# Tuning an antibody Fv against a ferritin-like diiron domain protein, step by step

Target, a ferritin-like diiron domain-containing protein from *Azotobacter beijerinckii* (possibly one domain of it): MNGLVRCAYRRLELAHVYRDTANELYGEANTSNGGMAKFFKNKAYYEKIRANALLEMLAEAAYHNKPVGSQ

Starting antibody Fv, heavy and light variable domains: VH: EVQLVESGGGLVQPGGSLRLSCAASGFTLSDYDMHWVRQAPGKGLEWVAYINTKYDVTSYADSVKGRFTISADTSKNTAYLQMNSLRAEDTAVYYCARGSDEPDDSDSYWGQGTLVTVSS VL: DIQMTQSPSSLSASVGDRVTITCRASQSIGFRLAWYQQKPGKAPKLLIYSFDNLKSGVPSRFSGSRSGTDFTLTISSLQPEDFATYYCQQNGIVTQRLTFGQGTKVEIK

The poses and the outcomes below all come from a structure prediction model, not from measurements, so real binding may differ. Residues are numbered sequentially along each chain, so they won't match Kabat or similar schemes.

The site is a helical surface where greasy and charged residues sit side by side. In the starting pose, the heavy chain gathered around target F39. N52, Y55 and V57 of CDR-H2 all touched it, with Y55 also reaching target K38 and N42, and V57 reaching target M36. Two heavy-chain acids made salt bridges: D33 (CDR-H1) with target K43, and D104 (CDR-H3) with target R50.

The light chain covered the neighbouring stretch. F31 (CDR-L1) lay against target L14, V17 and Y18, while R32 beside it paired with target E47. Framework R66 paired with target E13. In CDR-L3, I93 met target K43 and E47, V94 met target E24 and L25, and Q96 touched target F39.

Each step below was made on the best design so far, which I call the parent sequence.

## Step 1: light F31N/light F51M

This pair of mutations, in CDR-L1 and CDR-L2, was predicted to leave binding about unchanged, so the parent sequence stayed as it was. F31 had covered target L14, V17 and Y18, whereas N31 only grazed V17. Residue 51 had no steady contact in either form. The whole pose shifted: light R32 swapped its salt bridge from target E47 to E24, light R66 lost its bridge to E13, and light I93 picked up T21. Asparagine is smaller and more polar than phenylalanine, so a poorer fit on the greasy patch makes sense, and the shift may have made up for it.

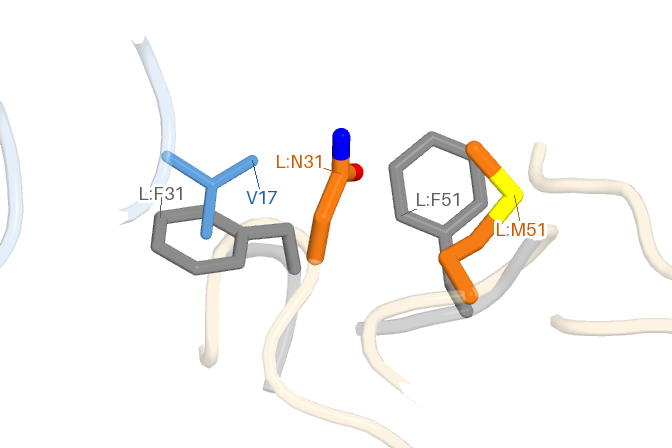
Close-up of light F31N and light F51M, with the old binder laid onto the new pose: old side chains gray, new ones orange, and target V17 blue. In every panel, a dashed line is a polar contact in that particular model; only those that persist from model to model count as bonds in the text.

## Step 2: heavy P103Y/light F51M/light Q96P

These three mutations together were predicted to weaken binding, and none was kept. In the parent sequence, heavy P103 (CDR-H3) and light F51 had no steady contact, while light Q96 lay against target F39. With the changes in place, the model could no longer settle on where the antibody sits, so there are no new contacts to compare. Losing glutamine's contact with F39 may have contributed, but the three mutations can't be separated here.

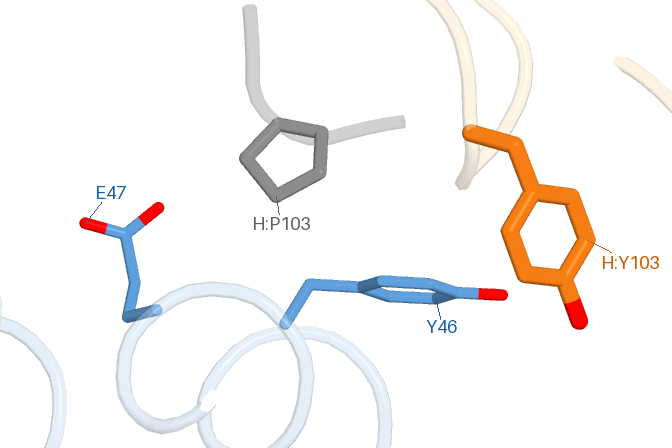
Close-up of heavy P103Y, with the variant laid onto the earlier design's pose, beside target Y46 and E47.

## Step 3: heavy D33S/light F51M

Binding was predicted to weaken with this pair, and the parent sequence was kept. Heavy D33, in CDR-H1, had been making a salt bridge with target K43. Serine carries no charge and can't replace that bridge, and the model again gave no reliable pose. F51M had also been present in step 1, where the prediction barely moved, so suspicion falls more on D33S, though this step alone doesn't prove it.

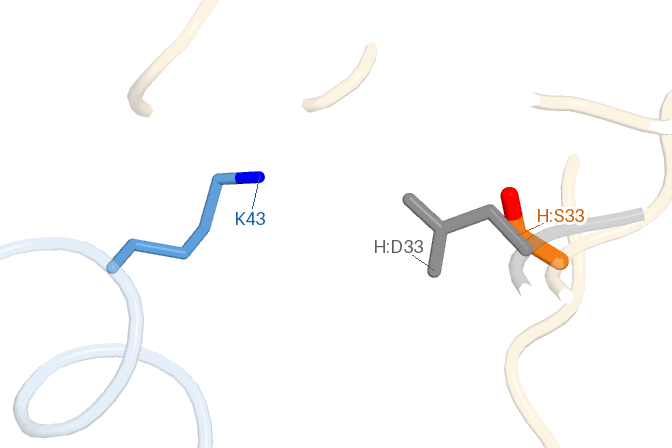
Close-up of heavy D33S, with target K43.

## Step 4: light G30R

This single CDR-L1 mutation was predicted to make no real difference, so G30 stayed in the parent sequence. The glycine had made only a slight contact with target V17. Arginine reached target E24 and formed a salt bridge, as its positive charge allows, and light I93 gained a contact with target L25. On paper that looks like a gain. The contacts don't explain why the prediction stayed flat.

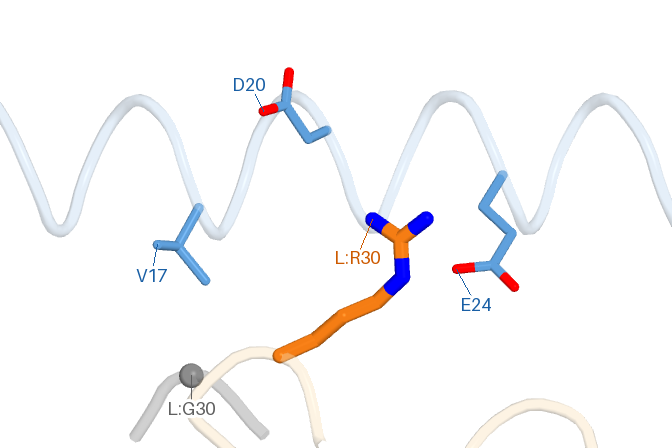
Close-up of light G30R, with target V17, D20 and E24.

## Step 5: heavy D101S/heavy D104V

Swapping these two CDR-H3 acids was predicted to leave binding about where it was, and neither mutation was carried forward. Residue 101 had no steady target contact before or after. Residue 104 did change: the aspartate had paired with target R50, and the uncharged valine touched nothing steadily. The likely reading is that this salt bridge contributed little to the predicted affinity.

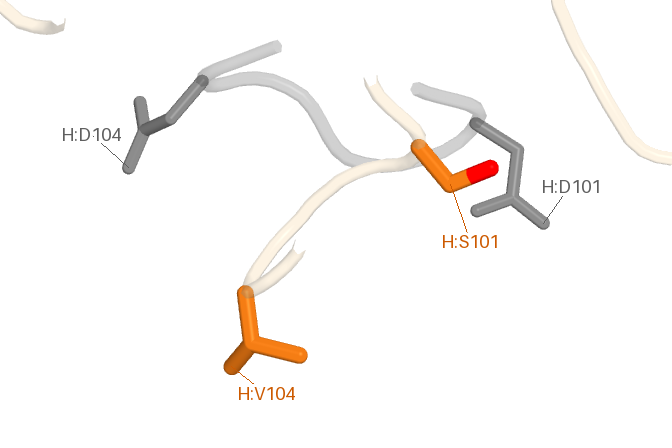
Close-up of heavy D104V and heavy D101S, with the old binder laid onto the new pose and no target residue close enough to be drawn.

## Step 6: heavy P103L/light G30R/light R32Y

Together, these three mutations were predicted to strengthen binding by a large margin, and all three entered the parent sequence. Heavy L103 now rested on target Y46, where the proline had touched nothing steadily. Light R30 again paired with target E24, and this time also lay along V17 and D20 and hydrogen-bonded to T21. Light Y32 gave up the arginine's salt bridge with target E47 but contacted Y18, T21 and E47, with hydrogen bonds to the last two.

Elsewhere, heavy Y55 gained target G35, heavy E102 gained Y46, and heavy D105 formed a salt bridge with R50. Tyrosine can offer both an aromatic face and a polar group, which probably suits this mixed patch. The credit is still shared, and G30R alone had done little in step 4.

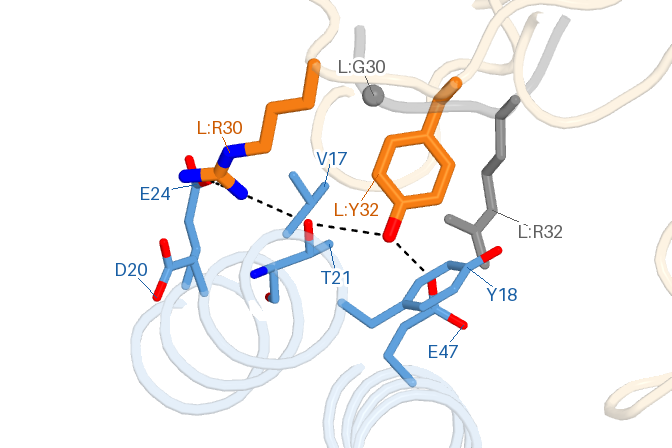
Close-up of light R32Y and light G30R, with target V17, Y18, D20, T21, E24 and E47.

## Step 7: heavy D33E/heavy E102Q/heavy L103E

This trio was predicted to weaken binding badly, and the parent sequence was left alone. E33 kept the salt bridge with target K43. Q102 kept its contact with target Y46 and its backbone hydrogen bond to R50, but lost the hydrogen bond to N42 that E102 had made. At position 103, leucine had rested on Y46, while glutamate made only a passing contact with R50. Light R30 also lost D20 and light Q96 lost F40, although light V94 gained E28. Putting a charge where a greasy side chain had met an aromatic ring is a plausible part of the problem, but the mutations came together.

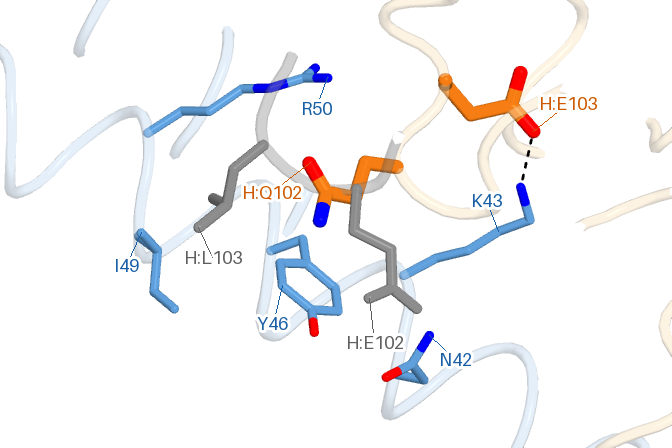
Close-up of heavy E102Q and heavy L103E, with target N42, K43, Y46, I49 and R50.

## Step 8: heavy Y50F

Removing one hydroxyl in CDR-H2 was predicted to strengthen binding, and F50 joined the parent sequence. The listed contact was the same before and after: an aromatic ring against target F39. Since the two side chains differ only in that polar group, the likely reason is that a fully nonpolar ring is more at home against a phenylalanine.

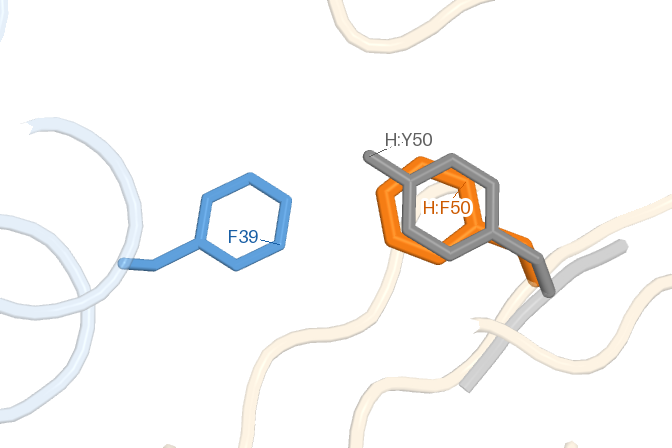
Close-up of heavy Y50F, with target F39.

## Step 9: heavy Y55F/light S50L

Another gain in predicted binding came from this pair, and both mutations were carried forward. Heavy F55 kept every contact Y55 had made, with target G35, K38, F39 and N42. In CDR-L2, light S50 had touched nothing steadily, and L50 now brushed target Y18. Light Y32 also gained a contact with target V17. Both mutations make the surface less polar, which may be what helped, but this step doesn't show how much each one gave.

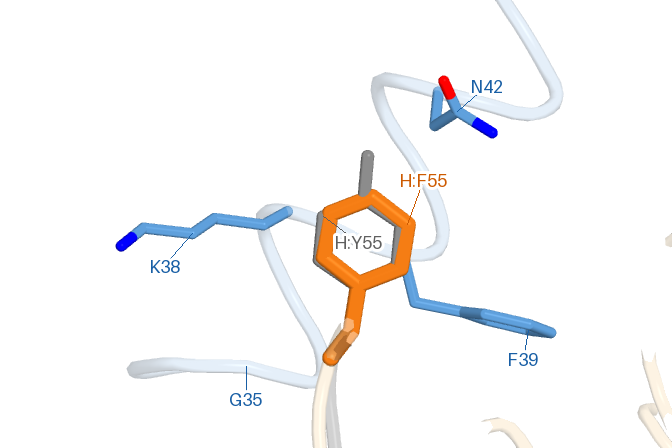
Close-up of heavy Y55F, with target G35, K38, F39 and N42.

## Step 10: heavy F55T

This single mutation was predicted to weaken binding severely, so F55 stayed. The phenylalanine had spread over target G35, K38, F39 and N42. With threonine there, the model lost any dependable pose. Threonine is smaller, more polar and has no ring, so it probably can't cover the same ground.

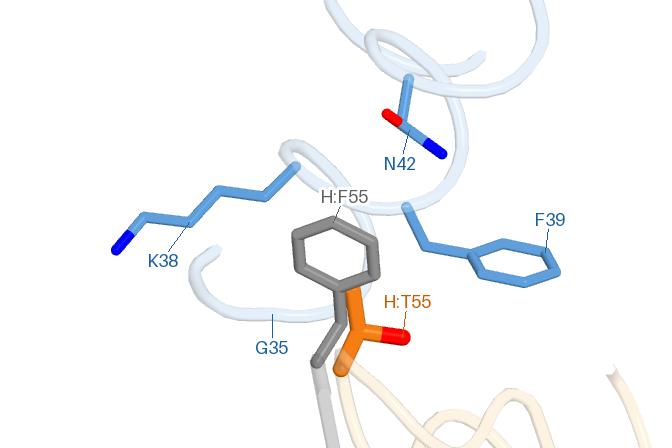
Close-up of heavy F55T, with the variant laid onto the earlier design's pose, beside target G35, K38, F39 and N42.

## Step 11: heavy F50E/light Y32F

Predicted binding fell sharply with these two mutations, and the parent sequence was retained. Heavy F50 had sat against target F39. Light Y32 had touched target V17, T21 and E47, with hydrogen bonds to T21 and E47. No trustworthy pose came out of the variant. A negative charge facing a phenylalanine is a likely culprit. Y32F also removes the polar group tyrosine needs for side-chain hydrogen bonds, so its share remains open.

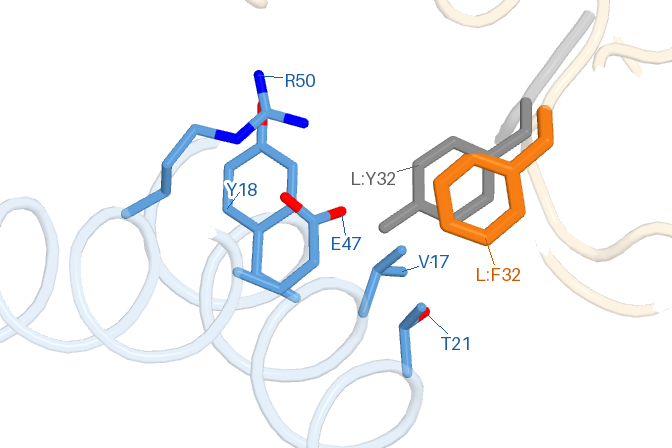
Close-up of light Y32F, with the variant laid onto the earlier design's pose, beside target V17, Y18, T21, E47 and R50.

## Step 12: light F31L

Replacing this CDR-L1 phenylalanine with leucine was predicted to weaken binding, and F31 was kept. In the current pose, F31 lay against target E13, L14 and V17. L31 held on to E13 and V17 but lost L14. Leucine is still greasy but smaller and not aromatic, so reduced coverage is the probable reason.

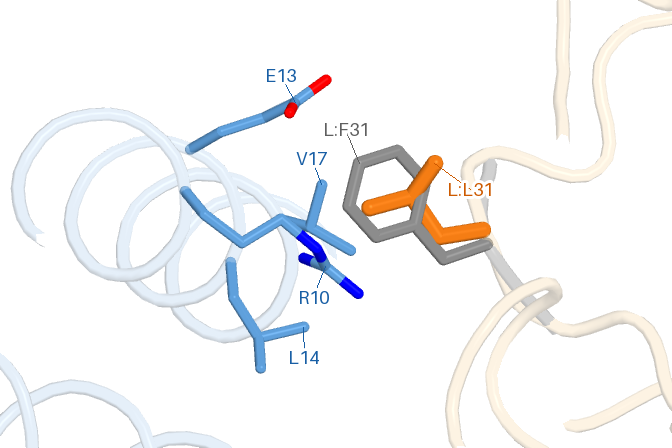
Close-up of light F31L, with target R10, E13, L14 and V17.

## Step 13: heavy N52T/heavy L103N/light Y32K

All three mutations together were predicted to weaken binding greatly, and none was adopted. In the parent sequence, heavy N52 lay against target F39, heavy L103 against Y46 and R50, and light Y32 against V17, T21 and E47, with its two hydrogen bonds. The variant gave no pose worth reading. Lysine has no aromatic ring and asparagine is more polar than leucine, so either could have hurt, but the result can't be divided among the three.

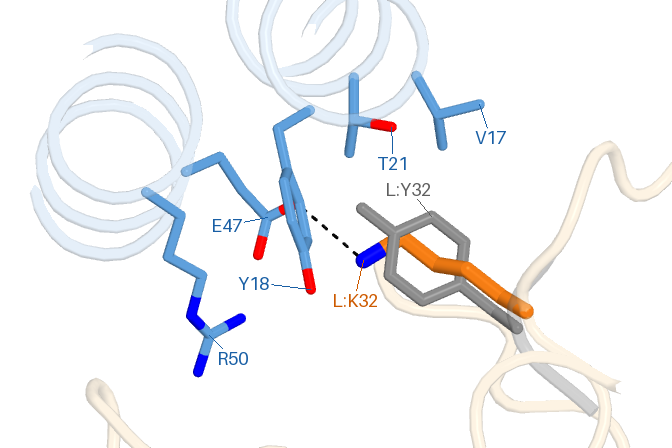
Close-up of light Y32K, with target V17, Y18, T21, E47 and R50.

## Step 14: heavy D33T/light Y32D

This pair, too, was predicted to weaken binding by a wide margin, and the parent sequence carried on unchanged. Heavy D33 had been paired with target K43, and threonine has no charge to do that. Light Y32 had been touching target E47, so an aspartate there would put two negative charges near each other. Either effect could explain the loss of a reliable pose, and this step doesn't tell them apart.

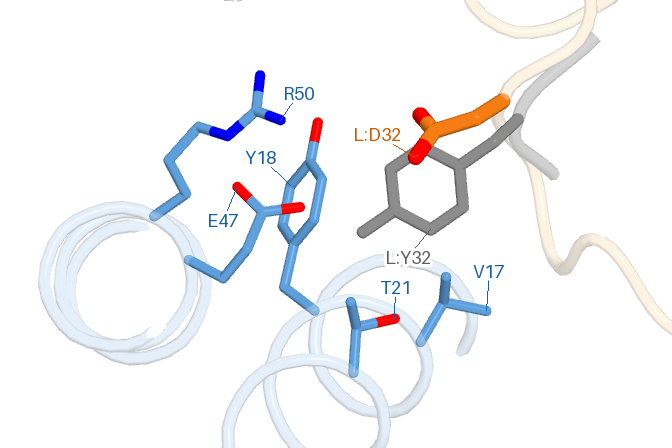
Close-up of light Y32D, with the variant laid onto the earlier design's pose, beside target V17, Y18, T21, E47 and R50.

## Step 15: light I93L/light Q96L

Two leucines in CDR-L3 were predicted to leave binding essentially level, so I93 and Q96 stayed. L93 kept target L25 and E47 but lost T21. L96 kept all of glutamine's contacts, with M36, F39 and F40. Light Y32 gained Y18 and light V94 gained E28. With most contacts preserved, a flat result is unsurprising.

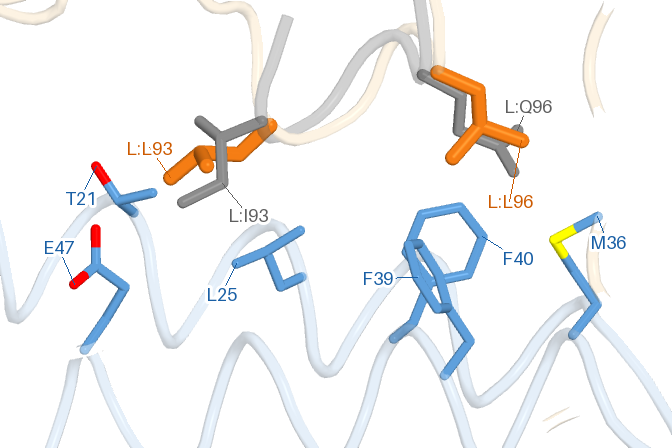
Close-up of light I93L and light Q96L, with target T21, L25, M36, F39, F40 and E47.

## Step 16: heavy F50Y/heavy F55Y

Putting both CDR-H2 tyrosines back was predicted to weaken binding, and the phenylalanines stayed. The contacts were unchanged: Y50 still met target F39, and Y55 still met G35, K38, F39 and N42. The difference therefore probably lies in the added hydroxyls, in line with step 8.

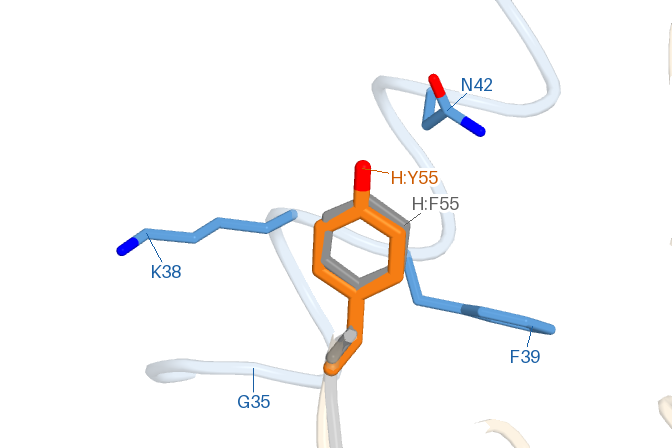
Close-up of heavy F55Y, with target G35, K38, F39 and N42.

## Step 17: light L50A

Trimming this CDR-L2 leucine was predicted to weaken binding, and L50 was kept. Its light contact with target Y18 vanished with alanine, and light Y32 lost V17. Alanine's smaller side chain probably leaves that edge less well covered. This also suggests that L50 had a share in the gain of step 9.

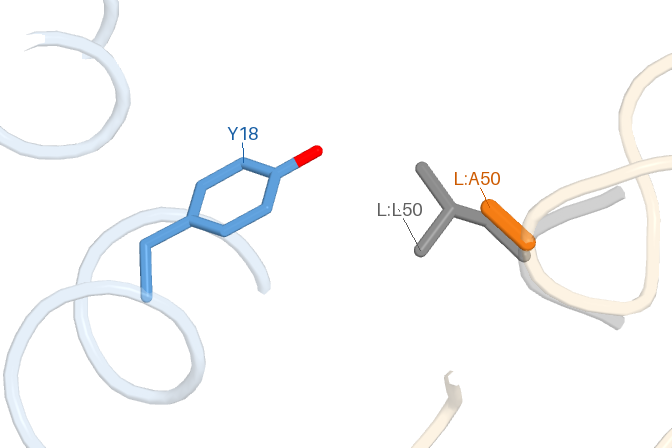
Close-up of light L50A, with target Y18.

## Step 18: light Y32R/light V94G

This pair was predicted to weaken binding heavily, and the parent sequence stood. R32 regained a salt bridge with target E47, but its positive charge also sat close to target R50. G94 kept only a faint contact with target L25 and F40, where V94 had covered E24 and L25. Light I93 gained E24, but heavy F55 lost G35, heavy L103 lost R50 and light R30 lost V17. Like charges repel and glycine has no side chain to fill space, so both changes may have hurt.

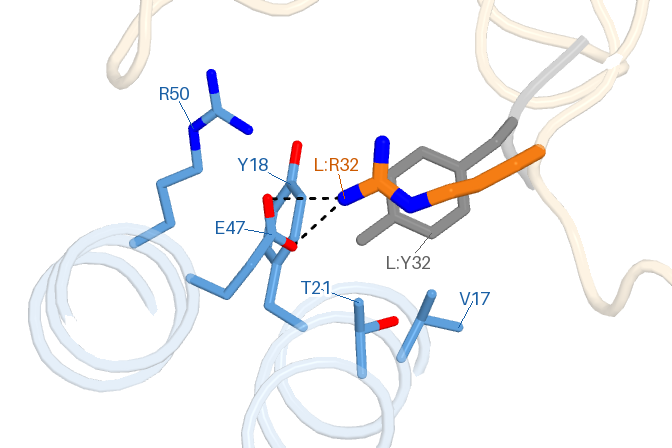
Close-up of light Y32R, with target V17, Y18, T21, E47 and R50.

## The final design

The best design was the parent sequence as it stood after step 9. It differs from the start by heavy Y50F/Y55F/P103L and light G30R/R32Y/S50L, and its predicted binding is far stronger.

Final antibody Fv, heavy and light variable domains: VH: EVQLVESGGGLVQPGGSLRLSCAASGFTLSDYDMHWVRQAPGKGLEWVAFINTKFDVTSYADSVKGRFTISADTSKNTAYLQMNSLRAEDTAVYYCARGSDELDDSDSYWGQGTLVTVSS VL: DIQMTQSPSSLSASVGDRVTITCRASQSIRFYLAWYQQKPGKAPKLLIYLFDNLKSGVPSRFSGSRSGTDFTLTISSLQPEDFATYYCQQNGIVTQRLTFGQGTKVEIK

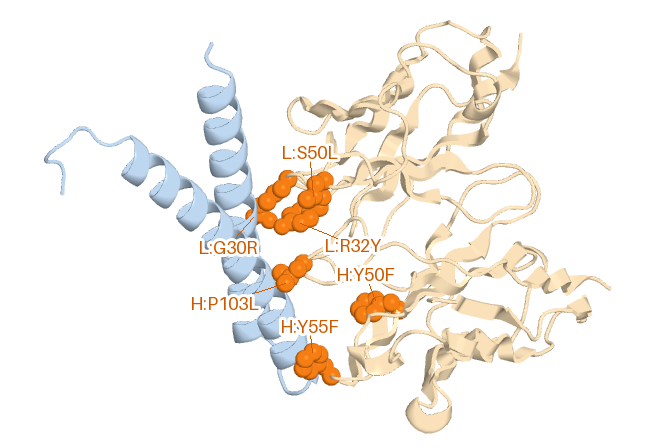
The whole final complex, with the target in pale blue, the binder in pale orange, and the side chains that differ from the start as orange spheres.

## What this target wants from a binder

The predictions favor a greasy, aromatic heavy-chain CDR-H2 centred on target F39. Position 55 wants a phenylalanine: threonine alone was very costly. Position 50 also prefers phenylalanine, with tyrosine a weaker choice and glutamate part of a sharp loss.

On the light chain, position 31 favors phenylalanine over leucine against target E13, L14 and V17. Position 32 appears to want tyrosine, which combines a ring with hydrogen bonds to target T21 and E47. Phenylalanine, lysine, aspartate and arginine all appeared there in heavily weakened variants, though always with other mutations. At position 50, leucine beat alanine.

Charge helps where it meets its opposite. An acid at heavy 33 suits target K43, and uncharged replacements appeared only in weakened variants. Arginine at light 30 fits the acidic D20 and E24, but did little alone. Not every salt bridge matters equally, since losing the one from heavy D104 cost nothing noticeable. At heavy 103, leucine against target Y46 looks best, with tyrosine, glutamate and asparagine seen only in losing combinations.

Light 93 and 96 tolerated leucine. The main things to avoid are polar or charged side chains facing target F39, and small ones where a ring is doing the covering.